Scientist: The target is ribonuclease VapC from Nitrobacteraceae: MTTLVVDASVAVKWLVPEEWSDLARELSGVPDRLVAPRLIMTEVANALARKTMQGLLDRQEAAYHYHTLAVMLPDLIAVDDLIAPALNNACALRHPIYDLIYLETARKLDAQLVTADRRFAAKLAGTEHARYVTLLSDWQPA

The starting minibinder is: MSRRSRRARKVLFKIYLALARQLRERGLFEEFREVYKIVERLSEGEASIEEVVEELIEFFKRKGLDPSEVEEALREYRRQ

Predicted starting complex, target first:
Amino acid sequence: MTTLVVDASVAVKWLVPEEWSDLARELSGVPDRLVAPRLIMTEVANALARKTMQGLLDRQEAAYHYHTLAVMLPDLIAVDDLIAPALNNACALRHPIYDLIYLETARKLDAQLVTADRRFAAKLAGTEHARYVTLLSDWQPA
Amino acid sequence: MSRRSRRARKVLFKIYLALARQLRERGLFEEFREVYKIVERLSEGEASIEEVVEELIEFFKRKGLDPSEVEEALREYRRQ
């Protein structure tokens, strides 16, 4: 049984065509469990809102994507128990806590976080956290 | 229990993306509201993937959209 965790950077590529969208969509069909912390819903909603403000996405299409995301990604994890350890990591890494919530989800499940955020992946490289993170552009079907 | 099967995920991704693309290409933006009401039934309740997909195929036909991509995805789902 394989489990992958995804963050908002990957989920947005599912919904709106961007670089690596084809690979992100392929990834969605590979694991037995596809998981994210519930925070992903807020972050994707924010990304969709920004695209509408930029004129890149229609408001009704944005609402459609938001509503279908919960159906496409039903395995959402409550964040309550993730916050304290994510805060510790955010302080240690000098990094915003939001990305660390996804990392903590992956640690809790002993699974890989796939992210399209190159800066975040680079921040974790060379640390003990690196074993839990795979950059989308480097991801290959197992 | 807490997850959709990999098979169901593949079908849903294909369907939702085909819907969005065709509605956007034809400028049918108000129709996005109708469509996501149909798909919400999966998350809220007792509609099966097959029931929702069949409703979406009927929606495609009613709006003059091309259901072939969705029909193929449903056939793949049933083959397993």
């Amino acid at each position: 049984m394989t489990t992958l965790v995804v963050d908002a950077s990957v989920a947005v590529k599912w919904l709106v065509p961007e670089e690596w969208s084809d690979l992100a969509r392929e990834l969605s069909g590979v694991p037995d469990r596809l998981v994210a912390p519930r925070l992903i819903m807020t972050e994707v909603a924010n990304a969709l809102a920004r695209k509408t403000m930029q004129g890149l996405l229609d408001r009704q299409e944005a609402a459609y994507h938001y509503h279908t995301l919960a159906v496409m990604l039903p395995d959402l994890i409550a964040v309550d128990d993730l916050i304290a350890p994510a805060l510790n990591n955010a302080c240690a890494l000098r990094h915003p806590i939001y990305d660390l919530i996804y990392l903590e989800t992956a640690r809790k499940l002993d699974a890989q976080l796939v992210t399209a955020d190159r800066r975040f992946a680079a921040k974790l490289a060379g640390t003990e956290h690196a074993r839990y993170v795979t950059l989308l552009s480097d991801w290959q079907p197992a | 229990m807490s997850r959709r099967s990999r098979r169901a995920r593949k079908v849903l991704f294909k369907i939702y993306l085909a819907l969005a693309r065709q509605l956007r290409e034809r400028g049918l933006f108000e129709e996005f509201r109708e469509v996501y009401k149909i798909v919400e039934r999966l998350s809220e309740g007792e509609a099966s993937i097959e029931e929702v997909v069949e409703e979406l195929i009927e929606f495609f036909k009613r709006k003059g959209l091309d259901p072939s991509e969705v029909e193929e995805a449903l056939r793949e789902y049933r083959r397993q």

Colleague: All structures and effects on binding here are a model's predictions, not measurements.

Scientist: The first step is Y36I. In the binder's second helix, Tyr36 packs against target Ala63, Tyr64 and His67. What happens?

Colleague: The edit is predicted to improve binding and enters the parent sequence. Isoleucine keeps the same partners, so contacts alone don't explain it; a compact hydrophobic side chain may simply fit better.

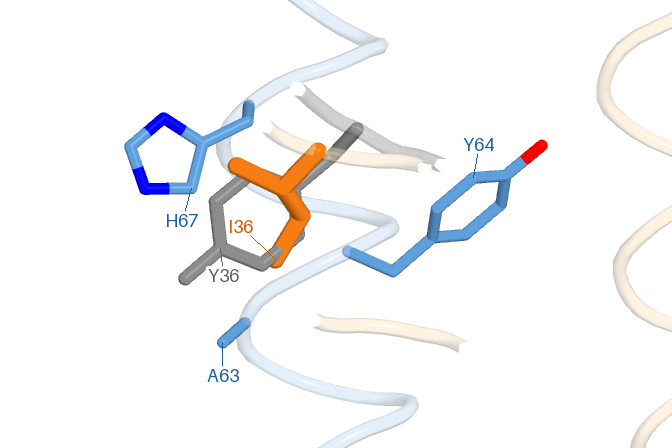
Y36I beside target Ala63, Tyr64 and His67, with the old side chain gray, the new one orange and target residues blue. These views use one predicted model apiece and draw its polar contacts as dashes; the description keeps to bonds found in a majority of the models.

Scientist: What about F32K? One turn earlier, binder Phe32 rests on target Gln60, Glu61 and Tyr64.

Colleague: It is predicted to weaken binding greatly. Lysine keeps only Tyr64 and forms no salt bridge with Glu61. The ring's broad nonpolar surface probably matters more here than charge.

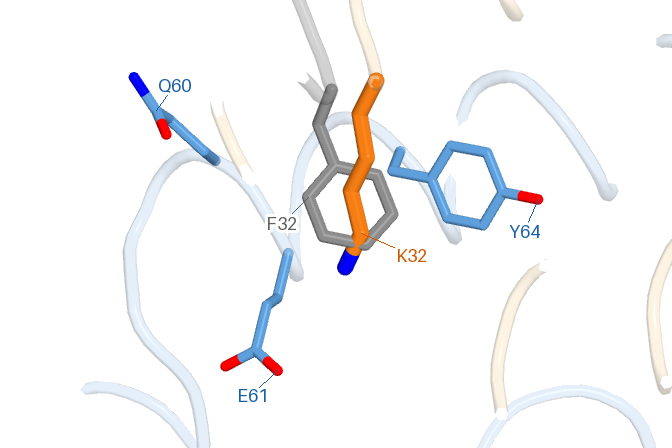
F32K with target Gln60, Glu61 and Tyr64.

Scientist: In the binder's first helix, Tyr16 contacts target Thr68, Val71 and Met72, with a backbone hydrogen bond to Tyr64. How does Y16H fare?

Colleague: It is superior by the score and is carried forward. Histidine packs against target Leu15, Tyr64, Thr68 and Met72 and hydrogen-bonds to His65. The smaller polar ring seems to settle better between the target's helices.

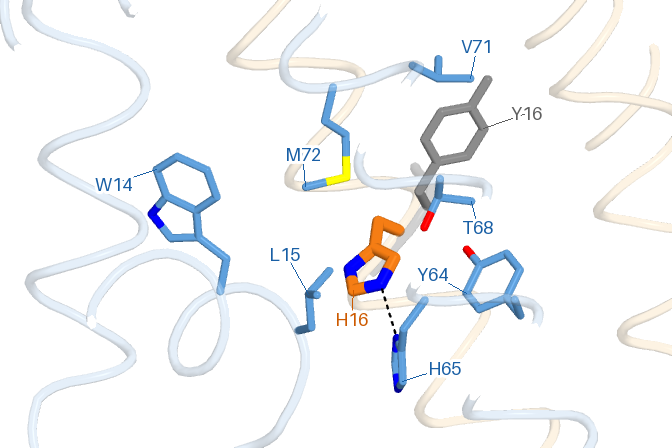
Y16H among target Trp14, Leu15, Tyr64, His65, Thr68, Val71 and Met72.

Scientist: And R3N? Arg3, in the binder's opening loop, forms a salt bridge with target Asp75 and lies against Arg33.

Colleague: Predicted binding hardly changes, so Arg3 stays. Asparagine finds no lasting partner. Losing the bridge may be offset by relieving repulsion from Arg33.

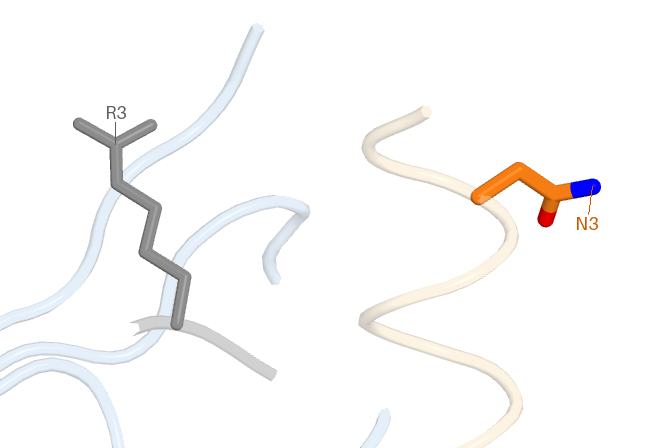
R3N, with the old binder overlaid on the new pose and no target residue near enough to draw.

Scientist: Arg24, on the binder's first helix, has a salt bridge to target Glu61. What does R24N do?

Colleague: It is about equal by the score and is not kept. Asparagine hydrogen-bonds to Glu61, which apparently serves as well as the charge pair.

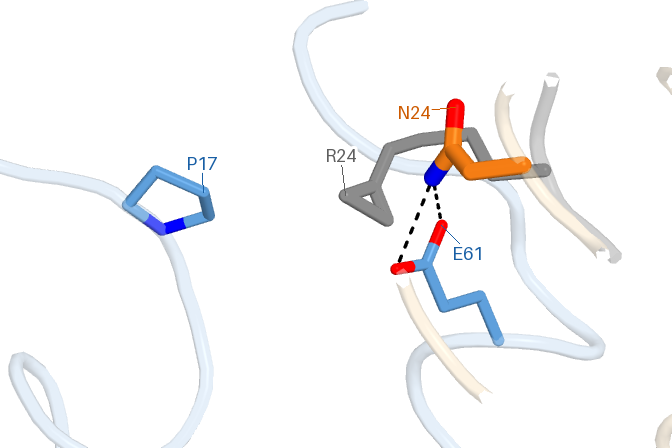
R24N with target Pro17 and Glu61.

Scientist: Next is E30W, in the binder's second helix, where Glu30 only grazes target Gln60.

Colleague: Binding is predicted to stay much the same, so Glu30 remains. Tryptophan does lie against Gln60, but covering a polar residue at the rim probably earns little.

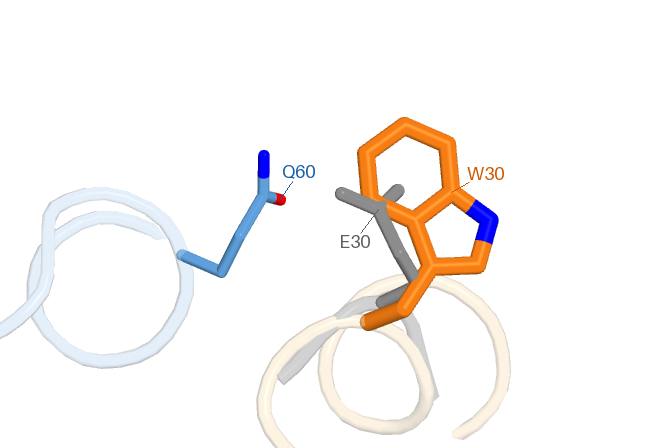
E30W beside target Gln60.

Scientist: How about L19R? Leu19, in the binder's first helix, leans on target Tyr64.

Colleague: That is predicted to impair binding severely. The model cannot place this variant reliably, so its contacts are unknown. A long, charged side chain may disrupt the nonpolar packing around Tyr64.

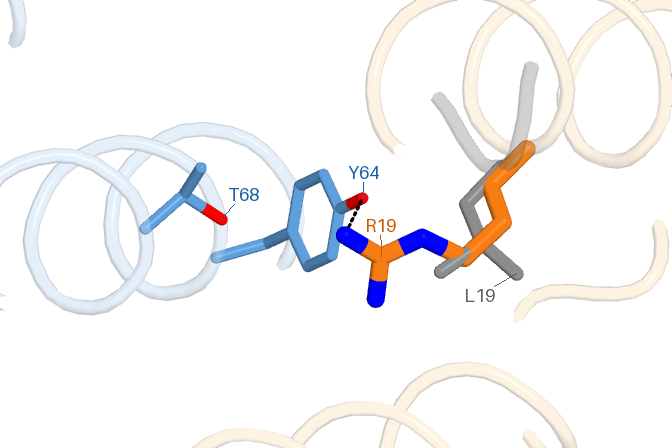
L19R with target Tyr64 and Thr68.

Scientist: Binder Phe29, in the second helix, lies against target Asp58. What comes of F29V?

Colleague: The score barely distinguishes it from the parent sequence, which stands. Valine touches both Asp58 and Gln60, suggesting that an aromatic ring is unnecessary here.

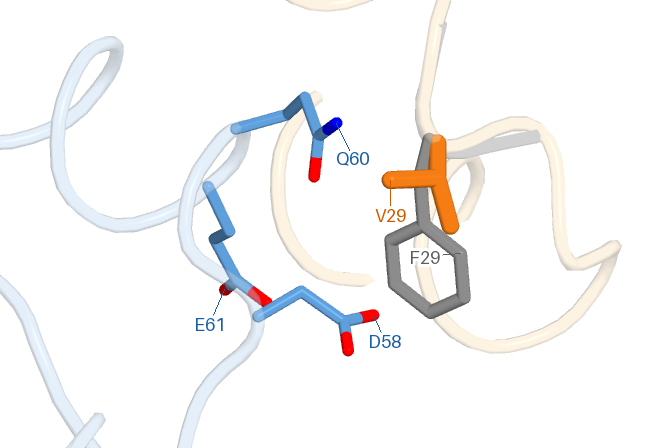
F29V near target Asp58, Gln60 and Glu61.

Scientist: And F13L? From the binder's first helix, Phe13 meets target Trp14, Ser28 and Met72.

Colleague: No real change in binding is predicted, and Phe13 stays. Leucine holds on to Trp14 and Met72 and trades Ser28 for Arg25. Either hydrophobic side chain seems to cover this patch adequately.

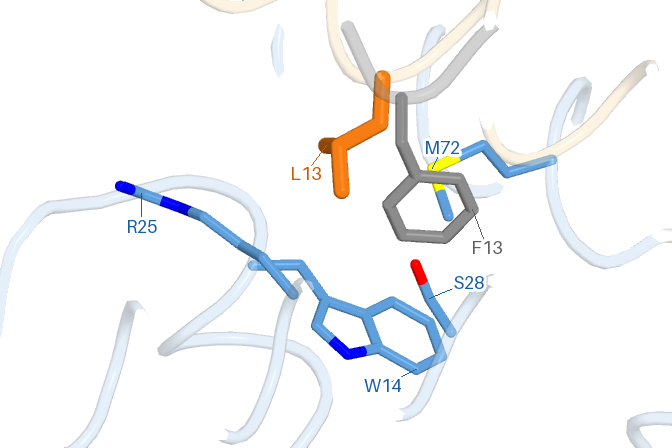
F13L among target Trp14, Arg25, Ser28 and Met72.

Scientist: Back at binder Phe29, against target Asp58, what does F29D give?

Colleague: It is far inferior by the score. Aspartate puts a negative charge beside Asp58. Since the similarly small valine is tolerated, repulsion and lost nonpolar character are likelier causes than size.

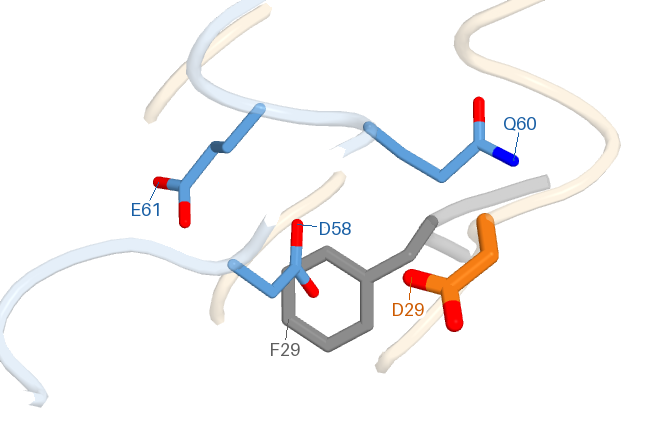
F29D near target Asp58, Gln60 and Glu61.

Scientist: Then comes L12G. Leu12, in the binder's first helix, packs against target Val71.

Colleague: The edit is predicted to weaken binding. Glycine loses Val71 and only brushes Met72, and the binder's opening loop loses contacts too. Removing the side chain probably leaves a gap and makes the helix less stable.

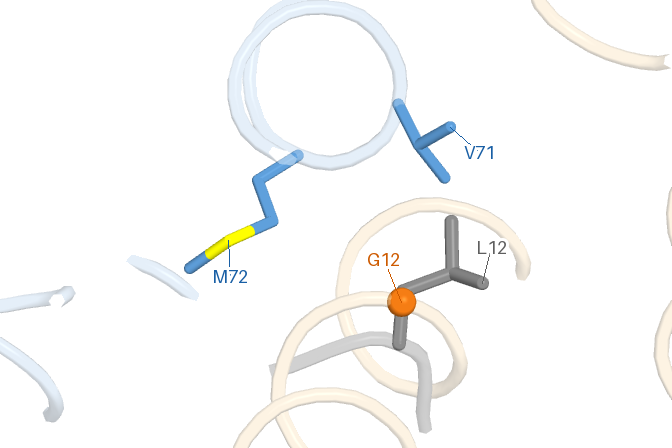
L12G with target Val71 and Met72.

Scientist: What if R3E reverses the charge of binder Arg3, next to target Arg33 and Asp75?

Colleague: Predicted binding is essentially unchanged, and the edit is dropped. Like asparagine, glutamate makes no persistent contact, even with Arg33. This loop position appears to contribute little.

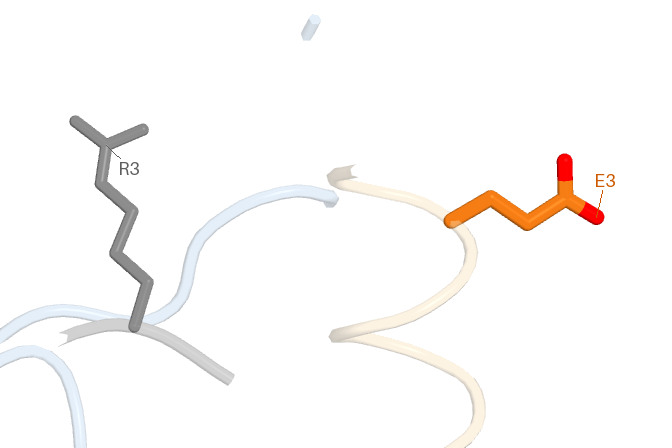
R3E, with the old binder superposed on the new pose and no target residue within drawing range.

Scientist: Lys10, on the binder's first helix, touches target Gly29. How is K10R?

Colleague: It comes out level by the score, so Lys10 remains. Arginine adds a hydrogen bond to the Gly29 backbone, but a bond that probably competes with water may be worth little.

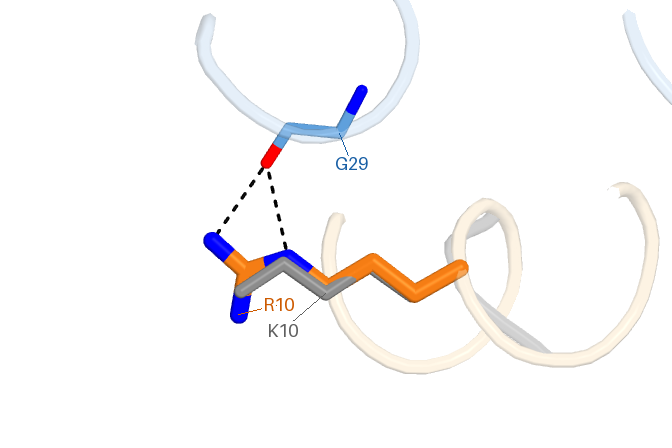
K10R beside target Gly29.

Scientist: And R6I? In that same helix, binder Arg6 contacts target Gly29 and Val30, hydrogen-bonds to the Val30 backbone and forms a salt bridge with Asp32.

Colleague: It has little predicted effect on binding and is set aside. Isoleucine merely rests against Asp32. The contacts don't explain why so much can go so cheaply, though exposed polar interactions often add little.

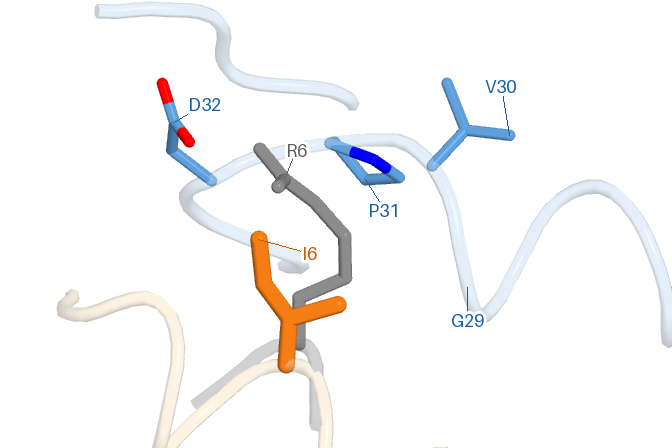
R6I with target Gly29, Val30, Pro31 and Asp32.

Scientist: Ala20, in the binder's first helix, only just reaches target Glu61, Tyr64 and His65. What does A20L do?

Colleague: It is predicted to strengthen binding and joins the parent sequence. Leucine extends to target Pro17. Meanwhile, binder His16 gives up His65 and Thr68 and hydrogen-bonds to the backbone of target Trp14 and Leu15. Both the filled space and that rearrangement may contribute.

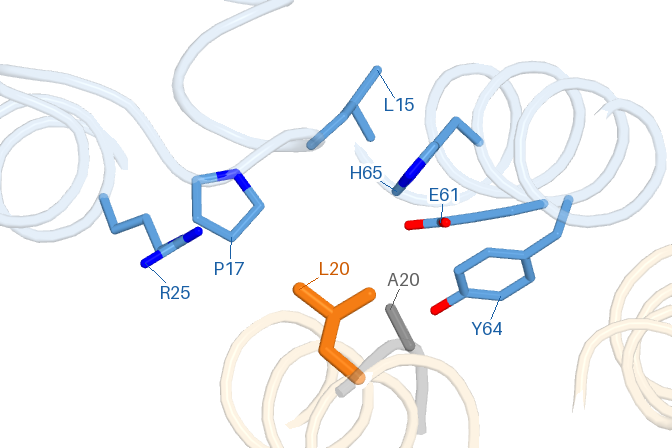
A20L among target Leu15, Pro17, Arg25, Glu61, Tyr64 and His65.

Scientist: What about V35N? Val35, in the binder's second helix, sits against target Tyr64.

Colleague: This is predicted to impair binding sharply. Asparagine still touches Tyr64, but binder His16 loses its hydrogen bonds to that residue and the Trp14 backbone. A polar amide probably fits poorly in this nonpolar cluster.

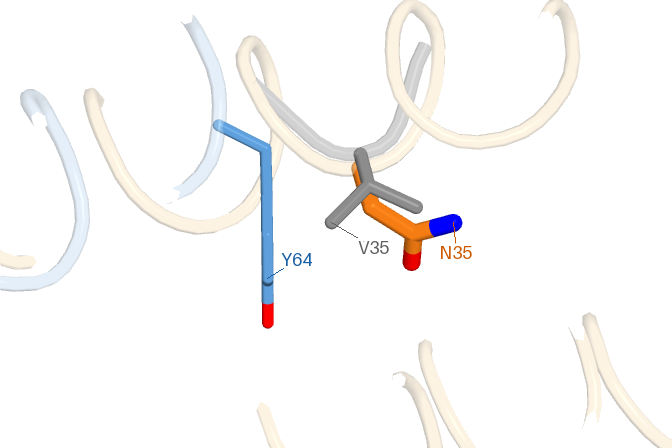
V35N against target Tyr64.

Scientist: Binder His16 now packs against target Leu15, Tyr64 and Met72, hydrogen-bonding to Tyr64 and the backbone of Trp14 and Leu15. How does H16N compare?

Colleague: By the score it is greatly inferior. Asparagine retains only the Tyr64 bond and the Met72 contact, and binder Leu20 leaves target Pro17. Histidine seems to supply a ring that asparagine lacks, without tyrosine's bulk.

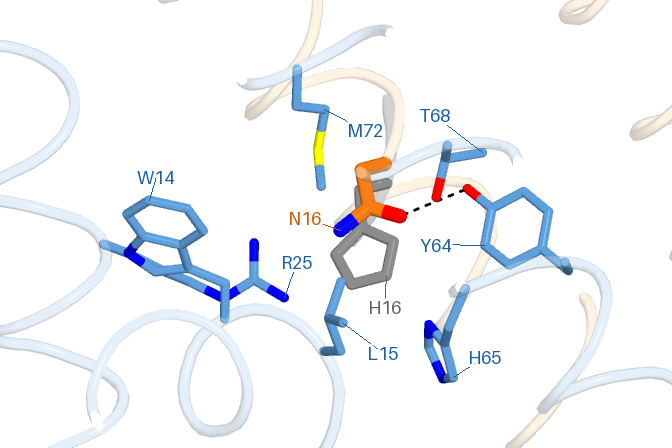
H16N among target Trp14, Leu15, Arg25, Tyr64, His65, Thr68 and Met72.

Scientist: Which design is best overall?

Colleague: Y36I+Y16H+A20L, which is far superior to the start by the score and has a confidently predicted interface: MSRRSRRARKVLFKIHLALLRQLRERGLFEEFREVIKIVERLSEGEASIEEVVEELIEFFKRKGLDPSEVEEALREYRRQ

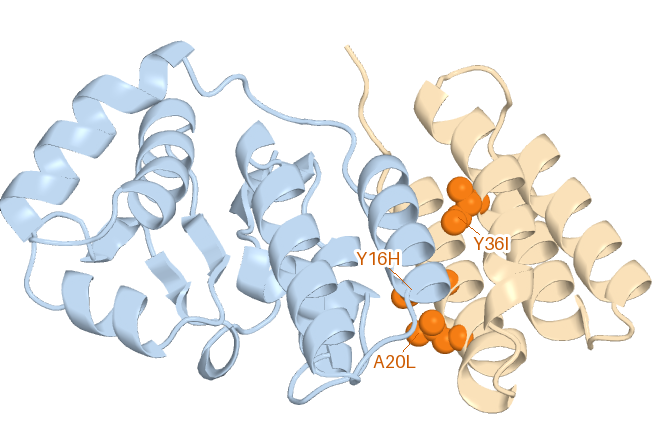
The whole final complex, with the target pale blue, the binder pale orange and side chains that differ from the start as orange spheres.

Scientist: So what does this target want from a binder?

Colleague: The predictions favor a nonpolar cluster around target Tyr64, made of binder Leu19, Phe32, Val35 and Ile36. They favor histidine at binder position 16, where it both packs and hydrogen-bonds to the target's backbone, and leucine at 20, reaching target Pro17. Binder Leu12 covers target Val71, while either phenylalanine or leucine at 13 covers target Trp14 and Met72. Binder positions 3, 6, 10, 24 and 30 tolerate the edits tried, so their salt bridges and extra contacts seem secondary.

The predictions argue against charged or polar replacements at binder positions 19, 32 and 35, glycine at 12 and asparagine at 16. At 29, they favor a hydrophobic side chain, large or small, over an acidic one facing target Asp58.